The target was an AlpA family phage regulatory protein from Thermodesulfobacteriota.

Target sequence: MQKQKQHQPTEAPPSPSPPATVNPKSLLRLPQVLELIPVSRSAWWAGVKSGLYPAPVKLSANVTCWRASDILEITEGSRHE

Starting antibody Fv, with heavy (H:) and light (L:) chains each numbered sequentially: VH: EVQLQQPGPVLVKPGPSVKISCKASGFTSTSSATHWVKQSHGKSLEWIGLVWHNDGETYYNQQFKGKATLTVDTSSSTAYMDLNSLTSEDSAVYYCTRYIGGPPPKEVWGTGTTVTVSS VL: QIVLTQSPALMAASPGEKVTITCSVSSSIDTLFLHWYQQKSETSPKPWIYGASNLASGVPVRFSGSGSGTSYSLTISSMEAEDAATYYCQQLYQYPLTFGGGTKLEIK

Predicted starting complex, target first:
């Protein structure tokens, strides 16, 4: 495997892991968020309460998500000044 | 890039109220909160509370309940703090702050508004 | 509420000296929620260290942070004149969010 063969890299379909191609307009449930930002669930919620992490979006009374764009700002924020 | 604009110094008399703005530029997300912090002369920093830009939900330090009211205008990316019943003990520099990304978390501080309450 | 106690309240150091300031936290917190700020005269506090040990953008590498649980420190490996400032620790683990009383660091 000299270099990644440019013309036929067969990407193994990742199990619902966070791919490099996360759509910034999508919504993420907590497990998907924690795959991208590997902290404990309790640390995540403490950060949300303190304002360290973005507010969730409630699609319904029982459905809590985060905007992928907000999460990607966290994972890529070291390049933003 | 991202800046939090606060008004310059204000001089006010005891009794009435003052409203301090905190306008974000270079950042338009509504998913973060604006925090407010008081720094009295010669004293440490005190957290007043926060207000969420997406729904206006607030949380206050108990010491400031009844003294401060935090609001937002989402359309203009502006947070406000209203201080009522002013006394000389309210004389301080007031900062707004906001988390805008990470890791590590990126926090932006406003320039501060000096409030002087004197008769 | 969680009380942060900084020590010392005031200190001075000569150029080139190692400086250590501490932040004692009244109950154990996750390191993710301990931050440090630098404040110079007449200016707003600047984020300095996040999550106990991560330098904010533009912070010189002579600064480091460490600690866990109830005991945290900020260290300058070799003091420079520009490091003279007041340093504050903050916890974001539990409401109300709280700051330490500050450590004023002067150059000798």
């Amino acid at each position: 495997m000299q270099k990644q063969k440019q013309h036929q890299p067969t990407e193994a379909p990742p199990s619902p892991s966070p791919p490099a191609t996360v759509n910034p307009k999508s919504l993420l449930r907590l497990p998907q968020v924690l795959e991208l930002i590997p902290v404990s669930r309790s640390a995540w919620w403490a950060g949300v309460k303190s304002g360290l992490y973005p507010a969730p979006v409630k699609l319904s009374a029982n459905v809590t998500c985060w905007r992928a764009s907000d999460i990607l700002e966290i994972t890529e924020g070291s390049r933003h000044e | 890039e991202v800046q939090l604009q606060q008004p310059g110094p204000v001089l006010v008399k005891p009794g009435p109220s003052v409203k301090i703005s905190c306008k974000a530029s270079g950042f338009t997300s509504t998913s973060s909160a604006t925090h407010w912090v008081k720094q009295s002369h010669g004293k440490s920093l005190e957290w007043i509370g926060l207000v969420w830009h997406n729904d206006g939900e607030t949380y206050y330090n108990q010491q400031f309940k009844g003294k401060a009211t935090l609001t937002v205008d989402t359309s203009s990316s502006t947070a406000y703090m209203d201080l009522n019943s002013l006394t000389s003990e309210d004389s301080a520099v007031y900062y707004c702050t906001r988390y805008i990304g990470g890791p590590p978390p990126k926090e932006v501080w406003g320039t501060g508004t000096t409030v002087t309450v004197s008769s | 509420q969680i009380v942060l106690t900084q020590s010392p309240a005031l200190m001075a150091a000569s150029p080139g000296e190692k400086v250590t300031i501490t932040c004692s936290v009244s109950s154990s917190i996750d390191t993710l929620f301990l931050h440090w700020y630098q404040q110079k005269s007449e200016t707003s506090p600047k984020p300095w260290i996040y999550g106990a040990s991560n330098l904010a953008s533009g912070v010189p590498v002579r600064f480091s942070g460490s600690g866990s649980g109830t005991s945290y420190s900020l260290t300058i490996s070799s003091m420079e004149a520009e490091d003279a400032a007041t340093y504050y620790c903050q916890q974001l683990y539990q409401y109300p969010l709280t700051f330490g009383g500050g450590t004023k660091l002067e150059i000798k």

All structures and outcomes here were computed rather than measured, with effects on binding predicted from modelled interfaces.

Round 1 put aspartate in place of H:Leu50, in CDR-H2. The variant was predicted to bind the target less tightly than its parent, the best design so far. Neither antibody could be placed on the target with confidence, so no contacts could explain the difference. The starting design remained the parent.

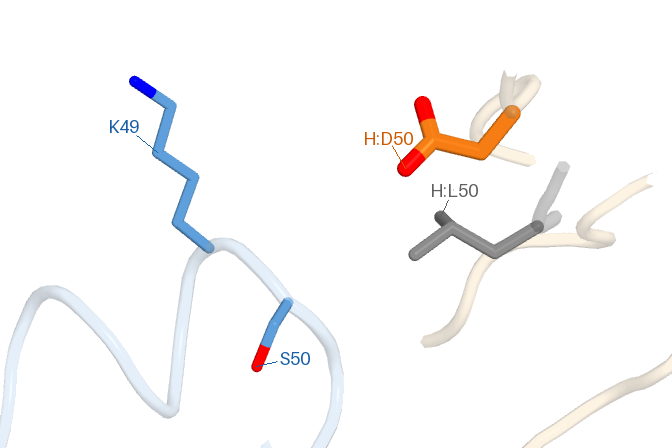
Aspartate (orange) in place of H:Leu50 (gray), with target residues Lys49 and Ser50 in blue. Throughout, dashed lines are the polar contacts of just the one model drawn; some don't hold up in repeat predictions, and the text doesn't count them.

Round 2 tried valine in place of H:Ser31, in CDR-H1, and the model estimated that this diminished binding. A small hydroxyl side chain had given way to a branched, nonpolar one, but with the binding geometry still uncertain, the loss could not be traced to any interaction. Serine was kept.

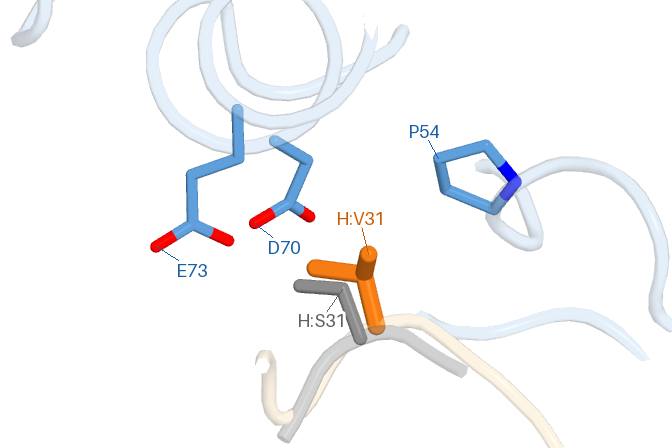
Valine in place of H:Ser31, with the old binder laid onto the new pose beside target Pro54, Asp70 and Glu73.

In round 3, a variant with tyrosine in place of H:Gly101, in CDR-H3, far outperformed the parent in predicted binding. Where there had been no reliable placement, there was now a defined interface. The tyrosine hydrogen-bonded to the target backbone at Gly51 and Tyr53, and it lay against target Leu52, Tyr53 and Pro54 in a loop and Glu73 and Ile74 in a helix. Unlike glycine, tyrosine offers a broad ring and a polar tip, which probably let it anchor the antibody across both elements. This variant became the parent.

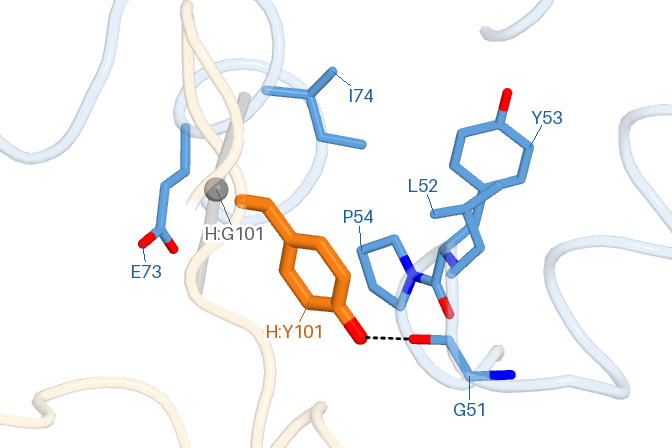
Tyrosine in place of H:Gly101, with target Gly51, Leu52, Tyr53, Pro54, Glu73 and Ile74.

Round 4 introduced phenylalanine in place of L:Leu32, in CDR-L1, which made the antibody a far poorer predicted binder than the parent. Leucine had rested against target Val39. Phenylalanine instead met target Leu52 and Tyr53, and L:Leu92 also came into contact with target Leu52. The larger ring may have intruded on the patch already used by H:Tyr101 while giving up a useful aliphatic contact. The mutation was dropped.

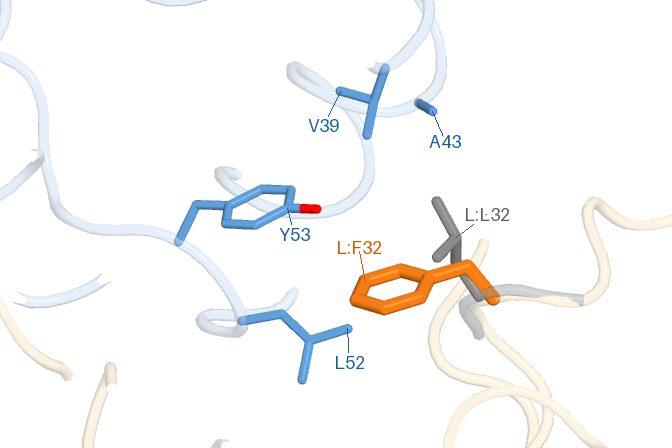
Phenylalanine in place of L:Leu32, with target Val39, Ala43, Leu52 and Tyr53.

Round 5 put histidine in place of H:Tyr101, and the modelled complex held together less tightly than the parent's. Histidine still packed against target Tyr53, Pro54 and Ile74, but no longer against Leu52 or Glu73. The hydrogen bonds to the target backbone at Gly51 and Tyr53 were exchanged for a bond at Leu52. The shorter ring apparently reproduced only part of tyrosine's fit, and tyrosine stayed.

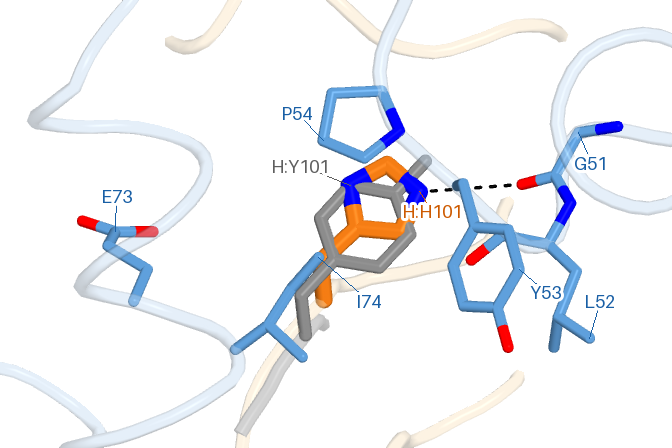
Histidine in place of H:Tyr101, with target Gly51 through Pro54, Glu73 and Ile74.

For round 6, the model estimated that alanine in place of H:Ser29, in CDR-H1, weakened binding. Serine had only grazed target Asp70 and Glu73. Alanine made no persistent contact, and H:Tyr101 lost its packing against target Glu73. A hydroxyl may have suited this acidic edge better than a methyl group or helped to position the loop, although such faint contacts left the cause uncertain. The parent was unchanged.

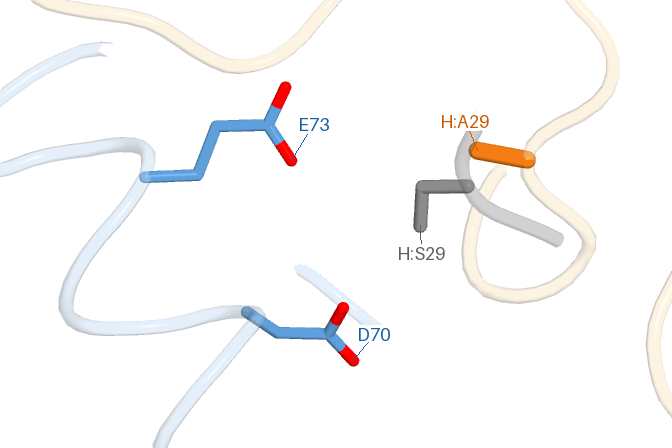
Alanine in place of H:Ser29, with target Asp70 and Glu73.

In round 7, the design carrying isoleucine in place of H:Tyr99, in CDR-H3, outperformed the parent in the predictions. Tyrosine had packed against target Leu52, whereas isoleucine only brushed Gly51 and Leu52. Direct contact had lessened, so it did not account for the gain. One possibility was that a smaller, branched side chain left room for the surrounding residues to settle against the target. The mutation was carried forward alongside H:Tyr101.

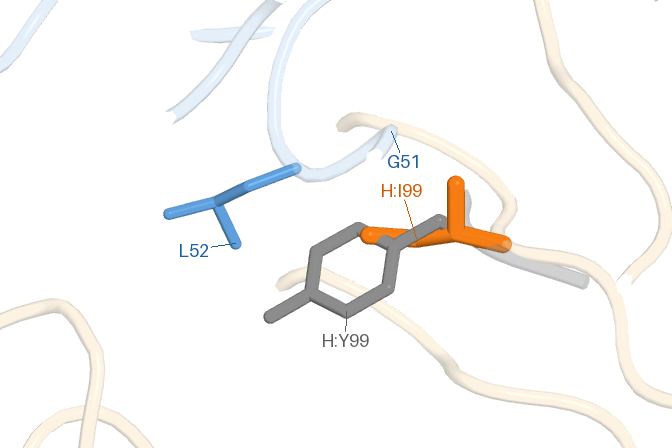
Isoleucine in place of H:Tyr99, with target Gly51 and Leu52.

Round 8 tested leucine in place of H:Pro105, also in CDR-H3, and produced a much poorer predicted binder than the parent. Proline had made no lasting contact with the target. Leucine packed against target Gly77 and formed a hydrogen bond to it, backbone to backbone. Meanwhile H:Ile99 pressed onto target Leu52, and H:Pro103 lost its contact with target Thr75. Because proline restricts the backbone, it may have maintained a loop shape worth more than the added contacts. It was retained.

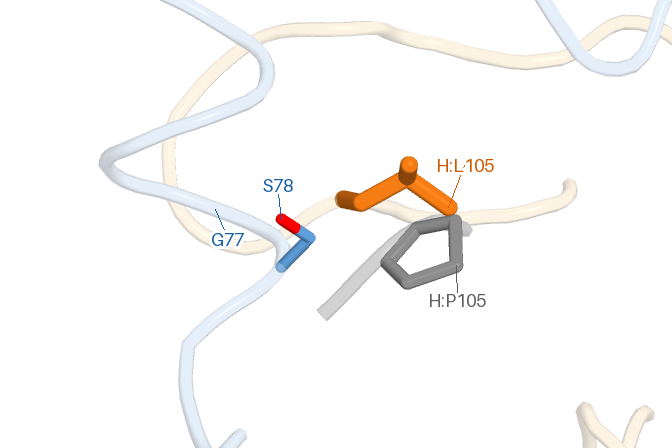
Leucine in place of H:Pro105, with target Gly77 and Ser78.

Round 9 put phenylalanine in place of H:Ile99, and the variant was predicted to bind less tightly than the parent. The ring restored firm contact with target Leu52, which isoleucine had only skimmed, but H:Trp52 lost its packing against target Pro54. Both aromatic residues seen at this position had now fared worse than isoleucine, suggesting that bulk here came at the expense of fit elsewhere. Isoleucine stayed.

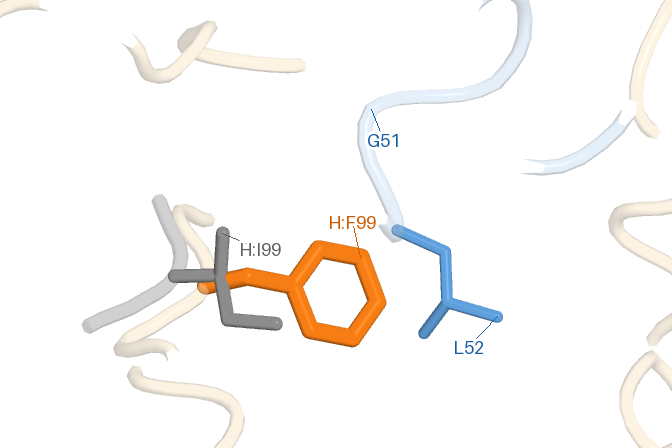
Phenylalanine in place of H:Ile99, with target Gly51 and Leu52.

In round 10, the model estimated that leucine in place of H:Pro103, in CDR-H3, reduced binding. Proline had sat against target Thr75 and Glu76 at the end of a helix. Leucine contacted target Ile74 instead, and H:Thr28 picked up a contact with target His80. The compact, rigid proline probably matched the helix end better than a flexible side chain did, and the mutation was set aside.

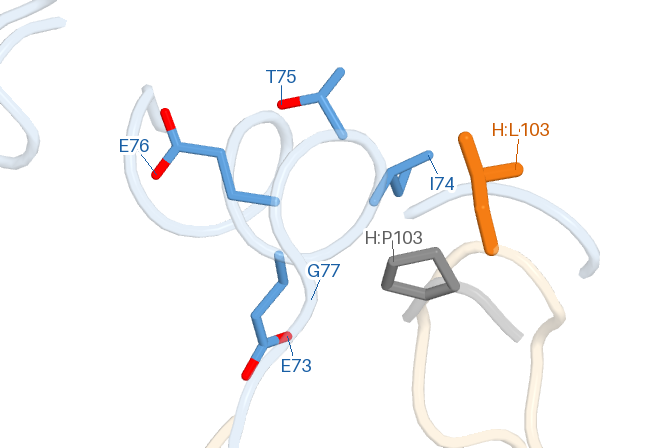
Leucine in place of H:Pro103, with target Glu73 through Gly77.

The round 11 variant, with valine in place of H:Tyr101, fell far short of the parent in predicted binding. Valine kept only the contact with target Ile74, losing the backbone hydrogen bonds and all packing along the target loop. Its neighbours shifted too: H:Trp52 traded target Pro54 for Val48, H:Ile99 settled against target Leu52, and H:Pro103 reached target Ile74. Valine seemed too short to span helix and loop, and its side chain could not form hydrogen bonds. Tyrosine was kept.

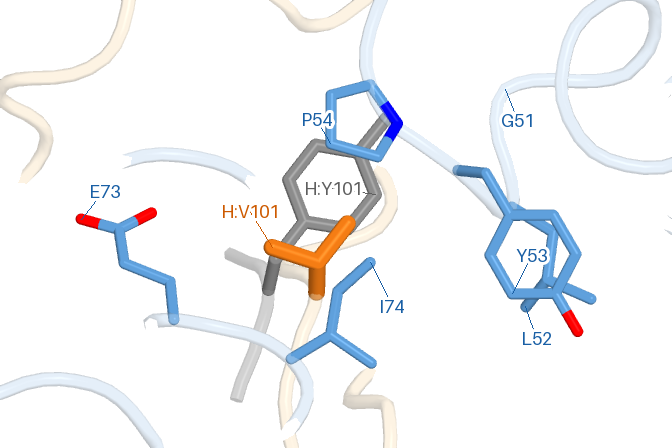
Valine in place of H:Tyr101, with target Gly51 through Pro54, Glu73 and Ile74.

In round 12, isoleucine in place of H:Trp52, in CDR-H2, made the antibody a far poorer binder than the parent by the model's estimate. Tryptophan had covered target Gly51, Pro54 and Ala55, and without it the antibody no longer had a dependable position on the target. A flat indole ring can lie across a proline and small neighbouring residues, a role that isoleucine, though also hydrophobic, presumably could not fill. The parent was retained.

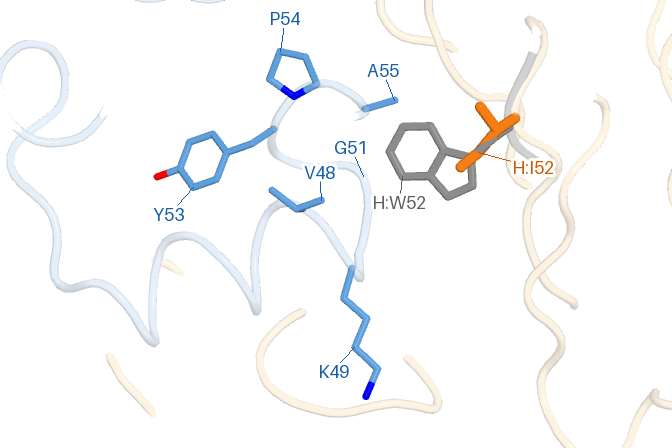
Isoleucine in place of H:Trp52, with the variant laid onto the earlier design's pose near target Val48, Gly51, Pro54 and Ala55.

Round 13 put isoleucine in place of L:Leu92, in CDR-L3, and the complex was predicted to be about as tight as the parent's. The hydrogen bond from this residue's backbone to target Ser50 survived, as a main-chain interaction often does when the side chain changes. Isoleucine added packing against target Ser50 and Leu52, while L:Leu97 lost its contact with Ser50. Gain and loss may have cancelled, and leucine was left in place.

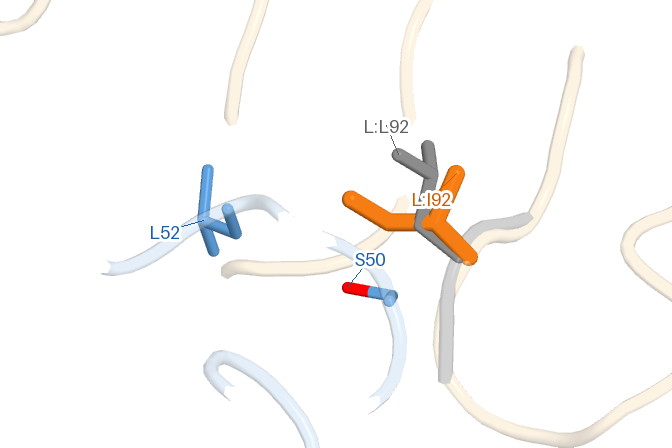
Isoleucine in place of L:Leu92, with target Ser50 and Leu52.

In round 14, the design with isoleucine in place of H:Tyr101 greatly underperformed the parent in the predictions. Isoleucine touched target Pro54, Glu73 and Ile74, but it lost the packing against Leu52 and Tyr53 and the hydrogen bonds to the target backbone. As with valine, H:Trp52 moved from target Pro54 to Val48, and H:Ile99 closed in on target Leu52. The repeated pattern suggested that a branched aliphatic group could not stand in for a ring able to hydrogen-bond. The mutation was discarded.

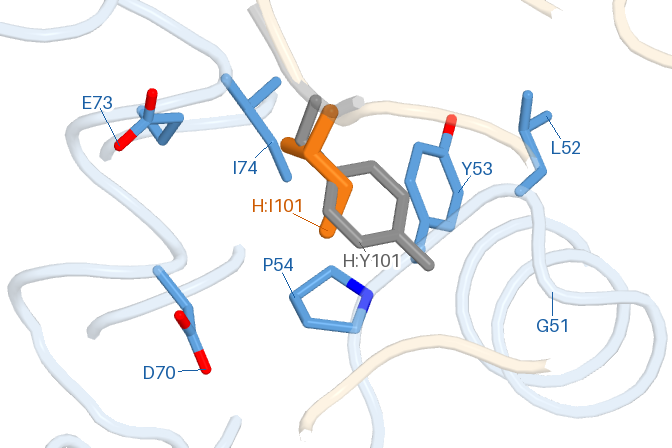
Isoleucine in place of H:Tyr101, with target Gly51 through Pro54, Asp70, Glu73 and Ile74.

Round 15 tried glutamine in place of H:Pro104, in CDR-H3, and the model estimated that it boosted binding. Neither residue engaged the target consistently, and H:Pro103 lost its packing against target Thr75, so the contacts did not explain the improvement. Glutamine might have relaxed the backbone or better suited a position facing solvent. It joined H:Ile99 and H:Tyr101 in the new parent.

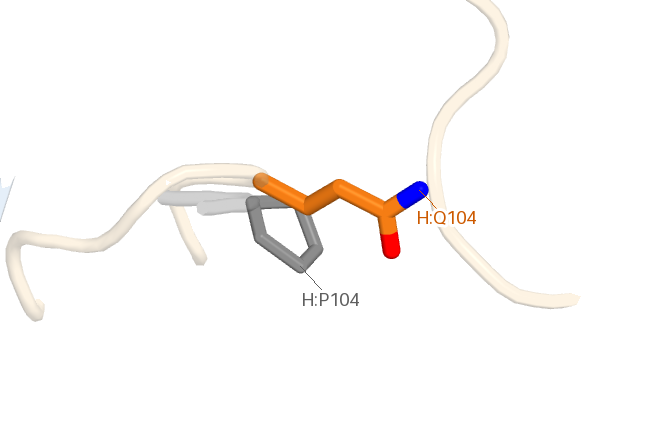
Glutamine in place of H:Pro104, with no target residue near enough to be drawn.

In round 16, methionine in place of H:Ser31 gave a poorer predicted binder than the parent. The main-chain hydrogen bond with target Ala55 persisted, but serine's hydrogen bond to target Asp70 disappeared. Methionine instead lay against target Ala55, Arg67 and Asp70. Nonpolar contact with charged residues was probably a poor exchange for a hydroxyl paired with a carboxylate. Serine was retained.

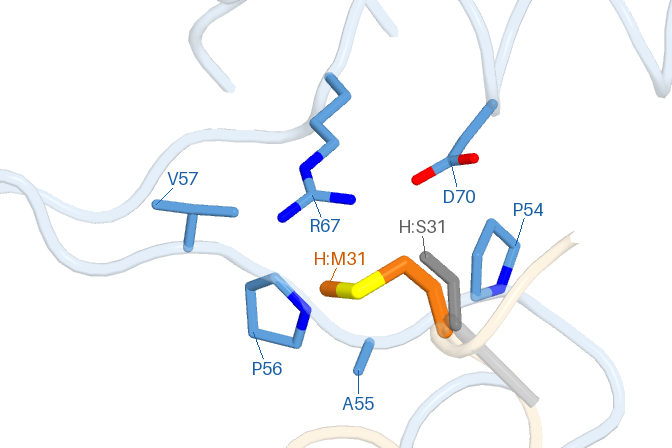
Methionine in place of H:Ser31, with target Pro54 through Val57, Arg67 and Asp70.

The round 17 variant, with tryptophan in place of H:Ser31, trailed the parent in predicted binding. It too preserved the main-chain bond with target Ala55 and lost the hydrogen bond to Asp70. The indole packed against target Ala55, Val57 and Arg67, and H:Ile99 gained contact with target Leu52. Again, added surface did not appear to compensate for a small, well-placed polar group, and the parent stood.

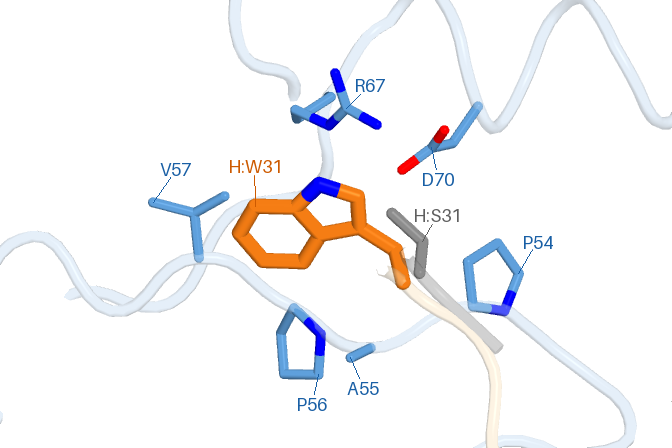
Tryptophan in place of H:Ser31, with target Pro54 through Val57, Arg67 and Asp70.

The best design overall was the one from round 15. It carried isoleucine in place of H:Tyr99, tyrosine in place of H:Gly101 and glutamine in place of H:Pro104, all in CDR-H3. It was predicted to bind far better than the starting antibody, and its interface was modelled with confidence.

Final sequence: VH: EVQLQQPGPVLVKPGPSVKISCKASGFTSTSSATHWVKQSHGKSLEWIGLVWHNDGETYYNQQFKGKATLTVDTSSSTAYMDLNSLTSEDSAVYYCTRIIYGPQPKEVWGTGTTVTVSS VL: QIVLTQSPALMAASPGEKVTITCSVSSSIDTLFLHWYQQKSETSPKPWIYGASNLASGVPVRFSGSGSGTSYSLTISSMEAEDAATYYCQQLYQYPLTFGGGTKLEIK

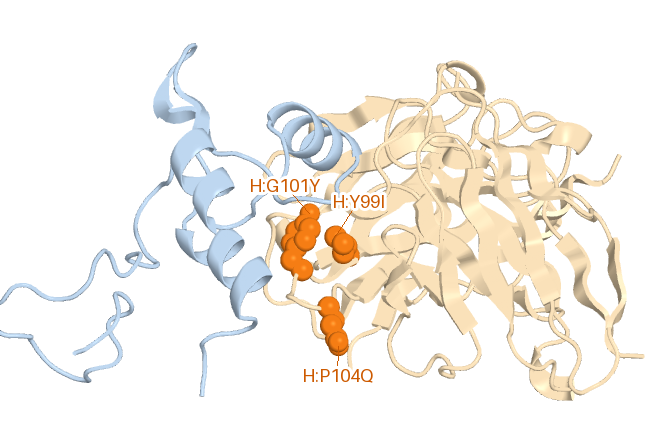
The whole final complex, with the target in pale blue, the binder in pale orange and the side chains that differ from the start as orange spheres.

Taken together, the predictions favored a binder that gripped the target loop from Gly51 to Ala55 along with the helix bearing Asp70 and Ile74. At H:101 they favored tyrosine, whose ring spanned loop and helix while it hydrogen-bonded to the target backbone. Histidine fared worse there, and glycine, valine and isoleucine far worse. At H:52 they strongly favored the broad face of tryptophan over isoleucine. At H:31 they favored a small hydrogen-bonding partner for target Asp70, and serine prevailed over every hydrophobic replacement tried. Serine was also preferred to alanine at nearby H:29.

Around these anchors, the predictions favored an aliphatic side chain over an aromatic one at H:99 and at L:32, where leucine met target Val39. They favored proline over leucine at H:103 and H:105 but glutamine over proline at H:104, so each proline in the loop had to be judged separately.

The rest of the modelled interface centred on the target helix ending at Ser50. H:His35 and the backbone of L:Leu92 hydrogen-bonded to that residue, and L:Leu97 rested against it. L:Tyr95 bonded to the backbone of target Lys49, L:Tyr93 touched target Ala46, and L:Phe33 covered target Ala43, Ala46, Gly47 and Leu52. Of these positions only L:92 was varied, and it accepted leucine and isoleucine about equally.

The predictions disfavored shrinking the aromatic anchors, crowding them with further rings, and trading the hydrogen bond to target Asp70 for hydrophobic bulk, even when the replacement made new contacts of its own.